Nanobody mutations at the interface with Archaeoglobus fulgidus AF_0307

The starting design was a 121-residue nanobody (VHH) directed at AF_0307, an uncharacterized protein from Archaeoglobus fulgidus.

Target sequence: GSAVDYILEKNFGDRFVKKEFKLWPYYENIKEVIKWIENESDAVAFSSHTARLFDSTLLERRGIKIIPIIFVRHPIIRIHSAYHYERKQVDIFRPGPVIARNTDFKGYVEIRLAIPRQEFNVSNFHVFRLADMLHGEKNMKPLEKALIALKRLPFIGLVEEFEKSMTKLEETVREYFPEFKASVIRTNVQFSPDMPLEERLKIIKNEVGKDFYKKLMEINEEDMVLWEKVVDMYKEGF

Starting design: EVQLLESGGGEVQPGGSLRLSCAASGFTFSNYAISWYRQAPGKQREWVSTISSGGSTNYAESVKGRFTISRDNAKNTLYLQMSSLRAEDTAVYYCAKLSYRYGSSTWFDYWGQGTLVTVKP

Modelled complex:
Amino acid sequence: GSAVDYILEKNFGDRFVKKEFKLWPYYENIKEVIKWIENESDAVAFSSHTARLFDSTLLERRGIKIIPIIFVRHPIIRIHSAYHYERKQVDIFRPGPVIARNTDFKGYVEIRLAIPRQEFNVSNFHVFRLADMLHGEKNMKPLEKALIALKRLPFIGLVEEFEKSMTKLEETVREYFPEFKASVIRTNVQFSPDMPLEERLKIIKNEVGKDFYKKLMEINEEDMVLWEKVVDMYKEGF
Amino acid sequence: EVQLLESGGGEVQPGGSLRLSCAASGFTFSNYAISWYRQAPGKQREWVSTISSGGSTNYAESVKGRFTISRDNAKNTLYLQMSSLRAEDTAVYYCAKLSYRYGSSTWFDYWGQGTLVTVKP
Repeated sequence: GSAVDYILEKNFGDRFVKKEFKLWPYYENIKEVIKWIENESDAVAFSSHTARLFDSTLLERRGIKIIPIIFVRHPIIRIHSAYHYERKQVDIFRPGPVIARNTDFKGYVEIRLAIPRQEFNVSNFHVFRLADMLHGEKNMKPLEKALIALKRLPFIGLVEEFEKSMTKLEETVREYFPEFKASVIRTNVQFSPDMPLEERLKIIKNEVGKDFYKKLMEINEEDMVLWEKVVDMYKEGF
Repeated sequence: EVQLLESGGGEVQPGGSLRLSCAASGFTFSNYAISWYRQAPGKQREWVSTISSGGSTNYAESVKGRFTISRDNAKNTLYLQMSSLRAEDTAVYYCAKLSYRYGSSTWFDYWGQGTLVTVKP
């Protein structure tokens, strides 16, 4: 998110670069992402909302070590936050903002589910993105791929445990950049006190109704499994 | 049992208009988004338009400004008003209700049999 981009910019300055890519098809996406990383020879930090995950050994054989910085969040909270973020955008071309400005939250979910290649925005988003690490594994289910990816990643963040996540990010990155600081938060950074997770979920449930909320949970069932795994990892102090 | 029955297809000249209907039964129509999709011969199925349970609409770029989706919840009927029709609009048109319930991790939709729209060259 934007907090991570801020941290990367503060630590790396001109060696931090951003770029966006066409999400589809997968192999064209990763071809362009790899080309970007190789061509930005002076850069050490890369941020993209649309770069898809791949097996890092593709670049390690070329002498390039990749540390993916990926966060997970409670799936219902993520979708609700994405809706509210997107409806504030003035973009008239990207489908997310256009849909979000023209419907309520329930309608946002309904419409994105109907549009091919947009359903992952509201259904098992984290599983979809992590499963890309093992994209070539044709006989493996998406959740299996995501759980294997989770075990292989050098870092995974949990939005609900942001401070702990920043500490872990520092530990991971300082192996390569000893001066890296992720715990630096400007005093004007707006980390508004969020209400408890359960209260936020209750508000969303009341907003969309009990029956739709149950369906929303069902279509995010795999993300719930993934999220609960990461929550357990953070409780155990990994 | 969910059933969706399309009607209103036919042949039309370029620039003409058609109104498609989809009669729905077997579920509480007003609680669900309903969509139109189409499939031209030899091509993949393509999303056309969706109307949310709350009545908000969204359209594929290729039909925006020419097609209007609407619903009549009292009649359990979905409509697609098509105007300024072009040869590339020739396809079998299907209405569909997305299932939020499925087996393990697979989505499936409830679909009608379709209605053919042919726009003459």

All structures and outcomes below were predicted by a model, and none was tested experimentally. Residues are numbered sequentially along each chain, not by an antibody scheme.

The binder sat on a mostly helical surface. In CDR1, A33 lay against target E110 and Y32 hydrogen-bonded to target K215. In CDR2, T50 and N58 touched target I111, while S53 and S56 supplied hydrogen bonds. Framework W47 covered target A114, I115 and P116, and Y37 bonded to the backbone of target A114. In CDR3, L98, Y100 and W107 gathered around target L113.

1. The first design carried N58->I/F108->Y. N58 in CDR2 had touched target I111, whereas F108 in CDR3 had no lasting contact. Predicted binding was about the same. I58 reached target I99, I111 and I115, and Y108 met target A114 and hydrogen-bonded to its backbone. Binder S56 lost its hydrogen bond to target T103, which may have offset these gains.

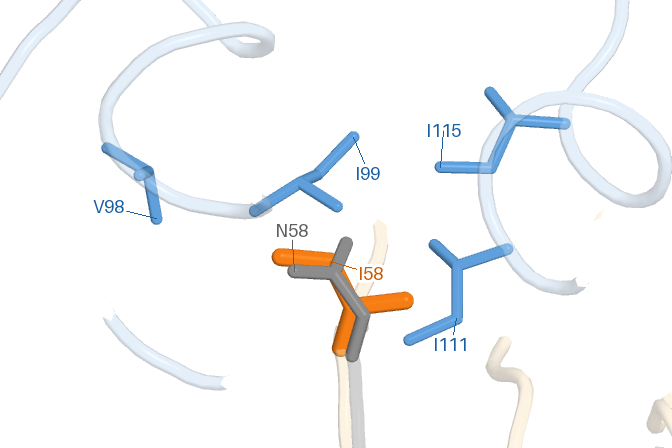
N58->I is shown with the old side chain in gray, the new one in orange, and target V98, I99, I111 and I115 in blue. These views use one predicted model apiece and draw its polar contacts as dashes; the discussion ignores those that don't recur across predictions.

2. S105->T/F108->Y changed two CDR3 residues of the starting design, neither in steady contact with the target. The result was equivalent by the score. Neither new residue engaged the target, so a tyrosine at 108 did not always reach target A114.

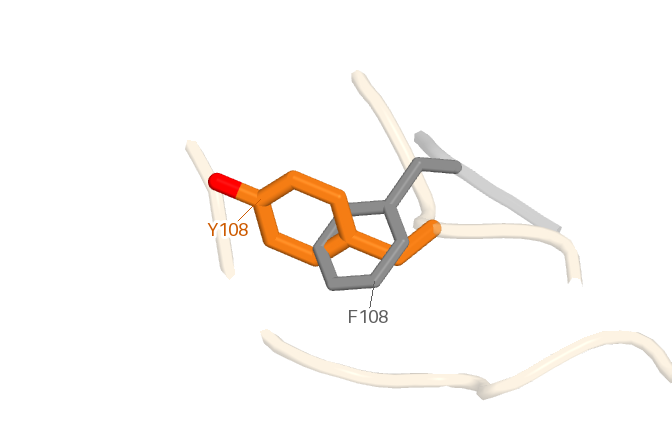
F108->Y is shown, with no target residue near enough to draw.

3. N58->L/F108->Y again replaced the asparagine beside target I111 and the unengaged phenylalanine. This design was less likely to bind, by the model. L58 touched target I99 and I111, but Y108 made no steady contact. Binder S56 lost its bond to target T103, and W107 left target S123. Leucine may have fitted this patch less well than its isomer isoleucine.

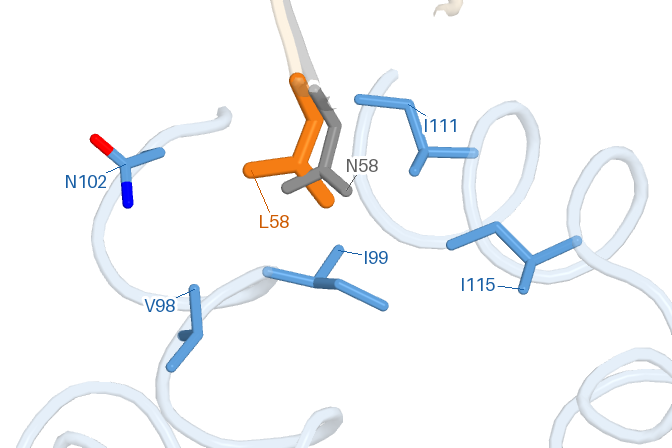
N58->L is shown beside target V98, I99, N102, I111 and I115.

4. N58->T/F108->Y put threonine in place of the asparagine on target I111, with the same mutation at the unengaged F108. Predicted binding was stronger, and this became the working design. T58 touched target I111 and I115, and Y108 lay against target A114 and bonded to its backbone. Binder Y100 and Y102 gained hydrogen bonds to target E110 and E222, respectively, while Y37 and S56 lost theirs to target A114 and T103. Only position 58 distinguished this from designs 1 and 3, suggesting that the smaller, partly polar threonine was easier to accommodate than isoleucine or leucine.

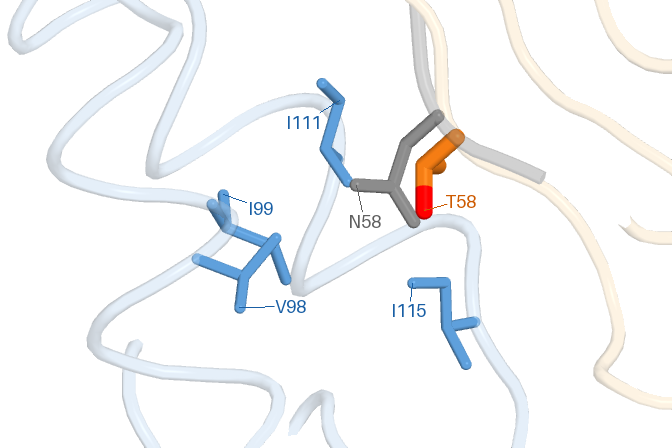
N58->T is shown beside target V98, I99, I111 and I115.

5. T58->N/K97->A/S105->K restored the asparagine and altered two CDR3 positions. T58 had touched target I111 and I115, while K97 and S105 had no steady partners. The design was about as likely to bind, by the model, and was not kept. N58 retained both contacts, and A97 and K105 stayed unengaged, consistent with an interface that had changed little.

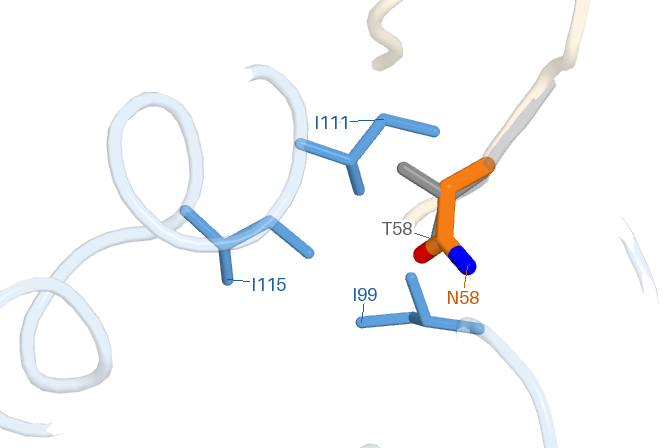
T58->N is shown with target I99, I111 and I115.

6. N31->D/T58->N combined that reversal, at the threonine on target I111 and I115, with a mutation in CDR1, where N31 only grazed target K106 and E110. It was slightly superior by the score and became the working design. D31 remained peripheral, and N58 touched only target I111. Binder Y37 regained its bond to the backbone of target A114 as Y108 lost its own. Attraction between D31 and target K106 might have helped, but the contacts gave no clear explanation.

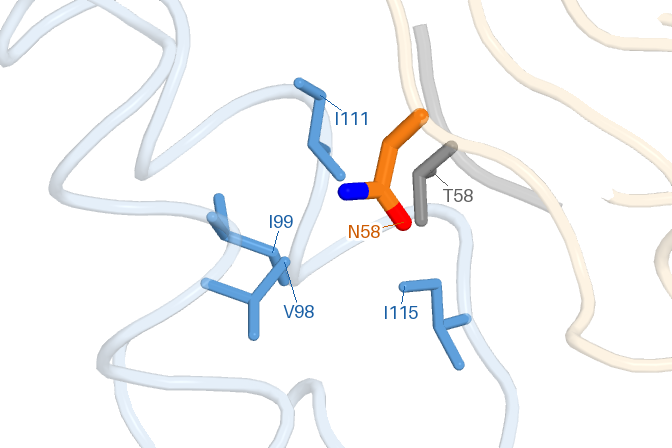
T58->N is shown with target V98, I99, I111 and I115.

7. N58->Y/Y102->R replaced the asparagine on target I111 and a CDR3 tyrosine resting on target E222. The model rated this design more likely to bind, and both mutations were carried forward. Y58 spread across target P95, V98, I99, I111 and I115, whereas R102 had no steady contact. Binder Y108 recovered its bond to target A114. The ring appeared well matched to the nonpolar patch, although this comparison could not assign the gain to either mutation.

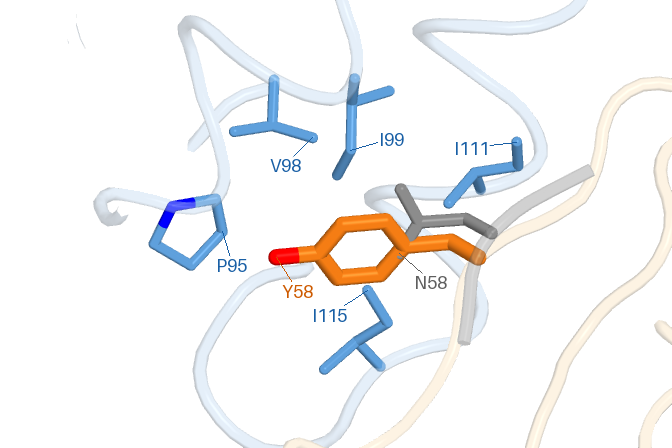
N58->Y is shown beside target P95, V98, I99, I111 and I115.

8. D31->N/Y58->F/R102->Y restored two starting residues and removed the hydroxyl at 58. D31 had grazed target E110, Y58 had covered the nonpolar patch, and R102 had been free. Predicted binding was weaker. F58 kept target I99 and I111 but exchanged the rest of the patch for target N102 and T103. The N31 backbone bonded to target K106, and Y102 to target E221, so new hydrogen bonds did not ensure a gain. The shifted ring or either reversal could have been responsible.

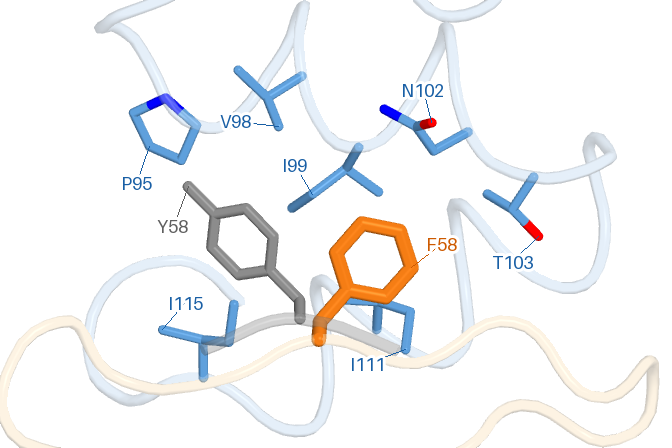
Y58->F is shown with target P95, V98, I99, N102, T103, I111 and I115.

9. D31->N/Y58->W/R102->Y made the same reversals at the peripheral D31 and the free R102, and enlarged the ring on the nonpolar patch. By the score, it was far inferior to the working design. W58 touched the same residues as tyrosine had, and Y102 met target N124, I219 and E222. Since only position 58 differed from design 8, the bulk of tryptophan may have added a penalty, though the contacts did not reveal one.

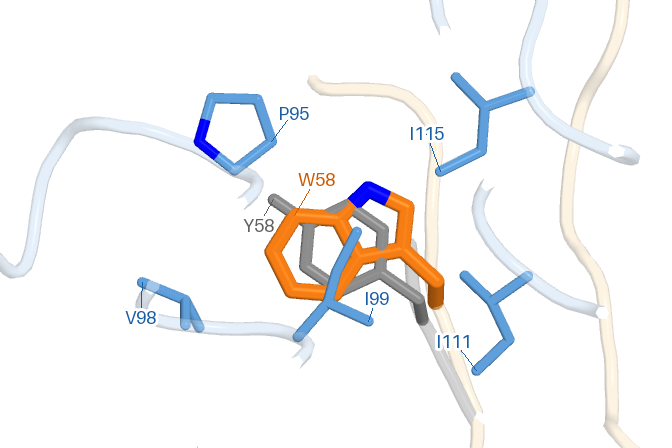
Y58->W is shown with target P95, V98, I99, I111 and I115.

10. T50->V/G103->S/S105->K changed a CDR2 threonine lying on target A114 and two CDR3 residues without steady contacts. Predicted binding was essentially unchanged, and the working design stood. V50 added target I111, while S103 and K105 remained free. Binder R101 formed a salt bridge with target E218, but Y100 left target L113. Valine was probably tolerated because its shape resembles that of threonine.

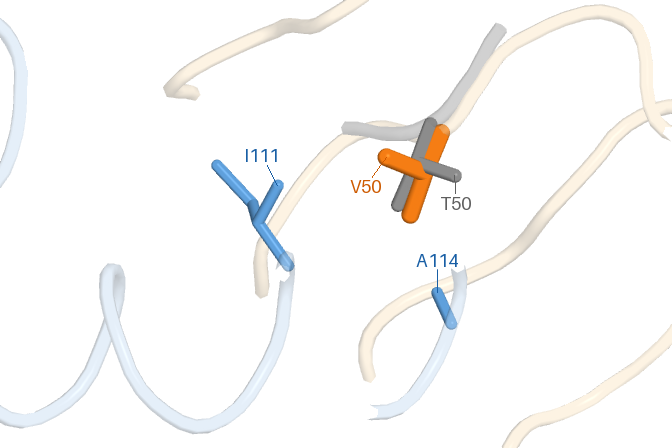
T50->V is shown beside target I111 and A114.

11. Y58->N alone removed the ring covering target P95, V98, I99, I111 and I115. The design was comparable by the score, and Y58 was retained. N58 touched only target I111, but binder W47 and T50 regained target A114 and I111, respectively, and S56 again bonded to target T103. These neighbours may have compensated for the ring. The result also suggested that the gain in design 7 owed more to Y102->R than the contacts had implied.

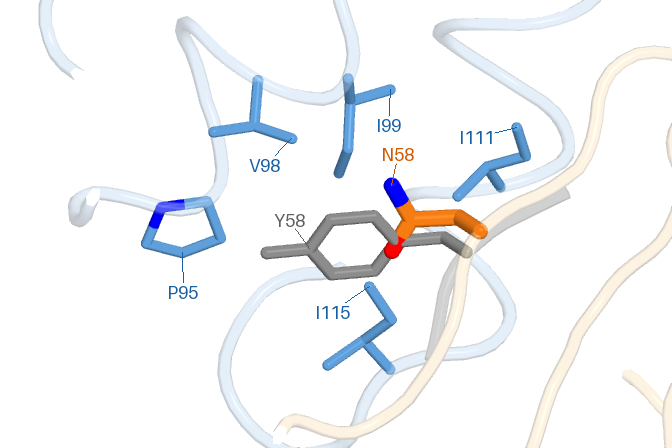
Y58->N is shown with target P95, V98, I99, I111 and I115.

12. R101->T/S105->K moved a positive charge along CDR3, between positions with no lasting target contact. The model found it neither more nor less likely to bind, and it was not adopted. Both new residues stayed unengaged, which may explain the tolerance, although binder L98 and Y100 left target L113 and Y100 gained target E110.

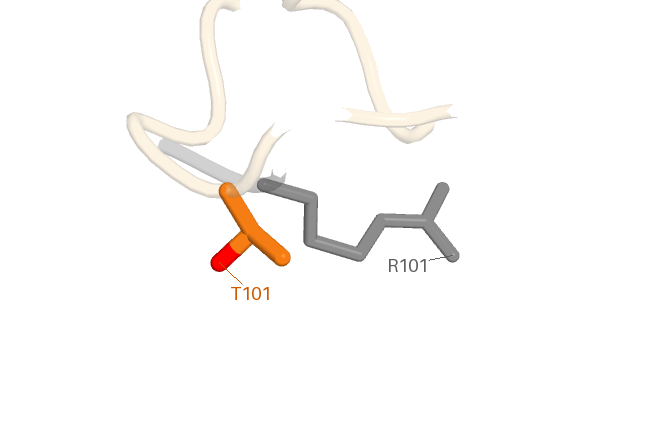
R101->T is shown, with no target residue close enough to appear.

13. W107->F reduced the size of a CDR3 aromatic residue that lay against target L113, E119, S123 and I219. Predicted binding was stronger, and this became the working design. F107 kept all those contacts and added a backbone-to-backbone hydrogen bond with target L113. Binder R102 also formed a salt bridge with target E119. The smaller ring probably let the loop settle into a position where both polar interactions could form.

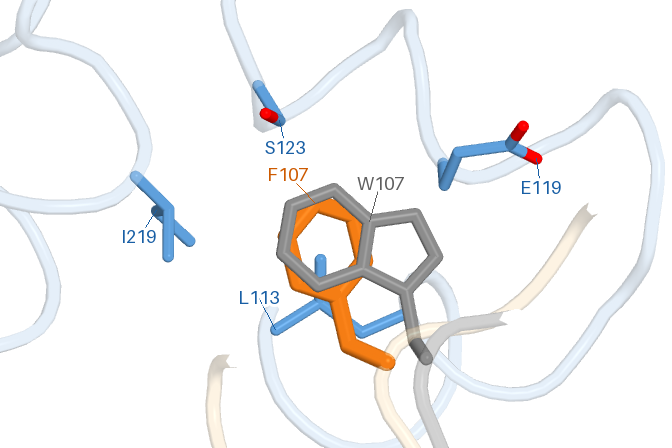
W107->F is shown among target L113, E119, S123 and I219.

14. Y58->Q/L98->H placed polar side chains where Y58 had covered the nonpolar patch and L98 had touched target E110 and L113. This design was probably less likely to bind, by the model, and was set aside. Q58 kept only target I99 and I111, and H98 met target A114. Binder F107 no longer lay against target L113 and E119, and the R102 salt bridge disappeared. Because a polar asparagine had been tolerated at 58, disturbance of CDR3 by histidine seemed the likelier cause, though it was not tested alone.

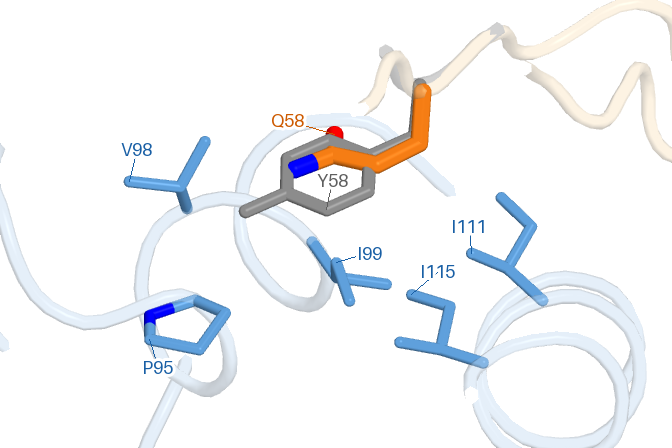
Y58->Q is shown with target P95, V98, I99, I111 and I115.

15. A33->Y introduced an aromatic ring at the CDR1 alanine that rested on target E110. Predicted binding was far weaker, and the model could not place the binder reliably, so no new contacts could be assigned. The space that held a methyl group was probably too tight for tyrosine.

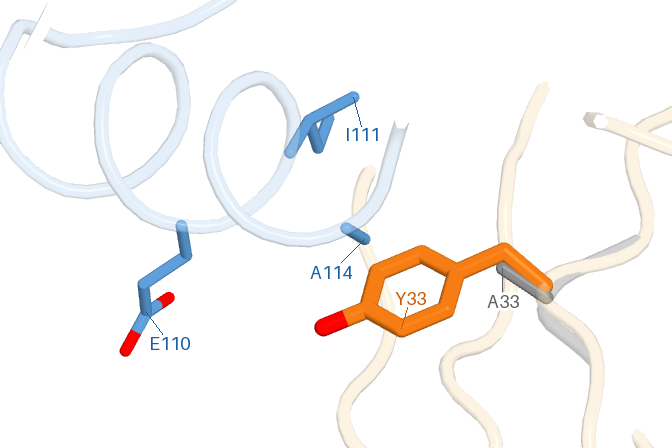
A33->Y is shown with target E110, I111 and A114, the old binder being overlaid on the new pose.

Design 13 was the best overall, carrying N31->D/N58->Y/Y102->R/W107->F/F108->Y relative to the start. It was far superior to the starting design by the score, and its interface was predicted with confidence.

Final design: EVQLLESGGGEVQPGGSLRLSCAASGFTFSDYAISWYRQAPGKQREWVSTISSGGSTYYAESVKGRFTISRDNAKNTLYLQMSSLRAEDTAVYYCAKLSYRRGSSTFYDYWGQGTLVTVKP

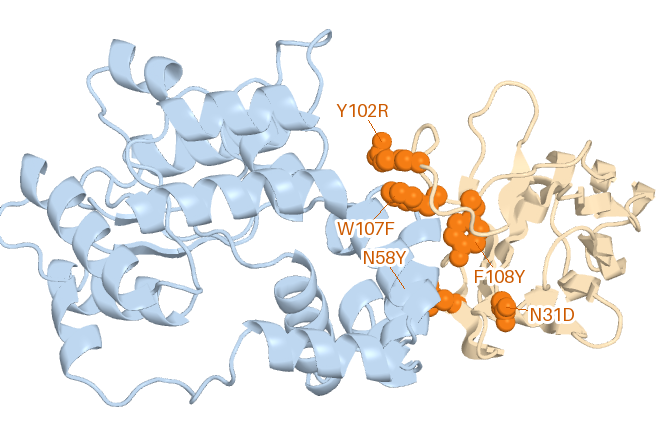
The final complex is shown with the target in pale blue, the binder in pale orange, and the side chains that differ from the start as orange spheres.

Overall, the predictions favored a binder that enclosed the target stretch from E110 to P116. Binder L98, Y100, F107 and Y108 supplied nonpolar and aromatic surface around target L113, while W47 and T50 covered target I111, A114 and I115. Hydrogen bonds from binder Y37, S53 and S56 accompanied this packing. The clearest single gain came from phenylalanine in place of tryptophan at binder position 107. Arginine at 102, which came to pair with target E119, had indirect support, whereas D31 and Y108 were never tested alone. At binder position 58, tyrosine covered the nonpolar patch broadly, but asparagine served about as well.

The predictions favored keeping binder position 33 small and, less certainly, 98 aliphatic. They argued against tyrosine at 33 and, in the combinations tried, leucine or tryptophan at 58. Designs that altered the unengaged binder positions 97, 101, 103 and 105 brought no gain, and additional contacts alone were a poor guide to predicted binding.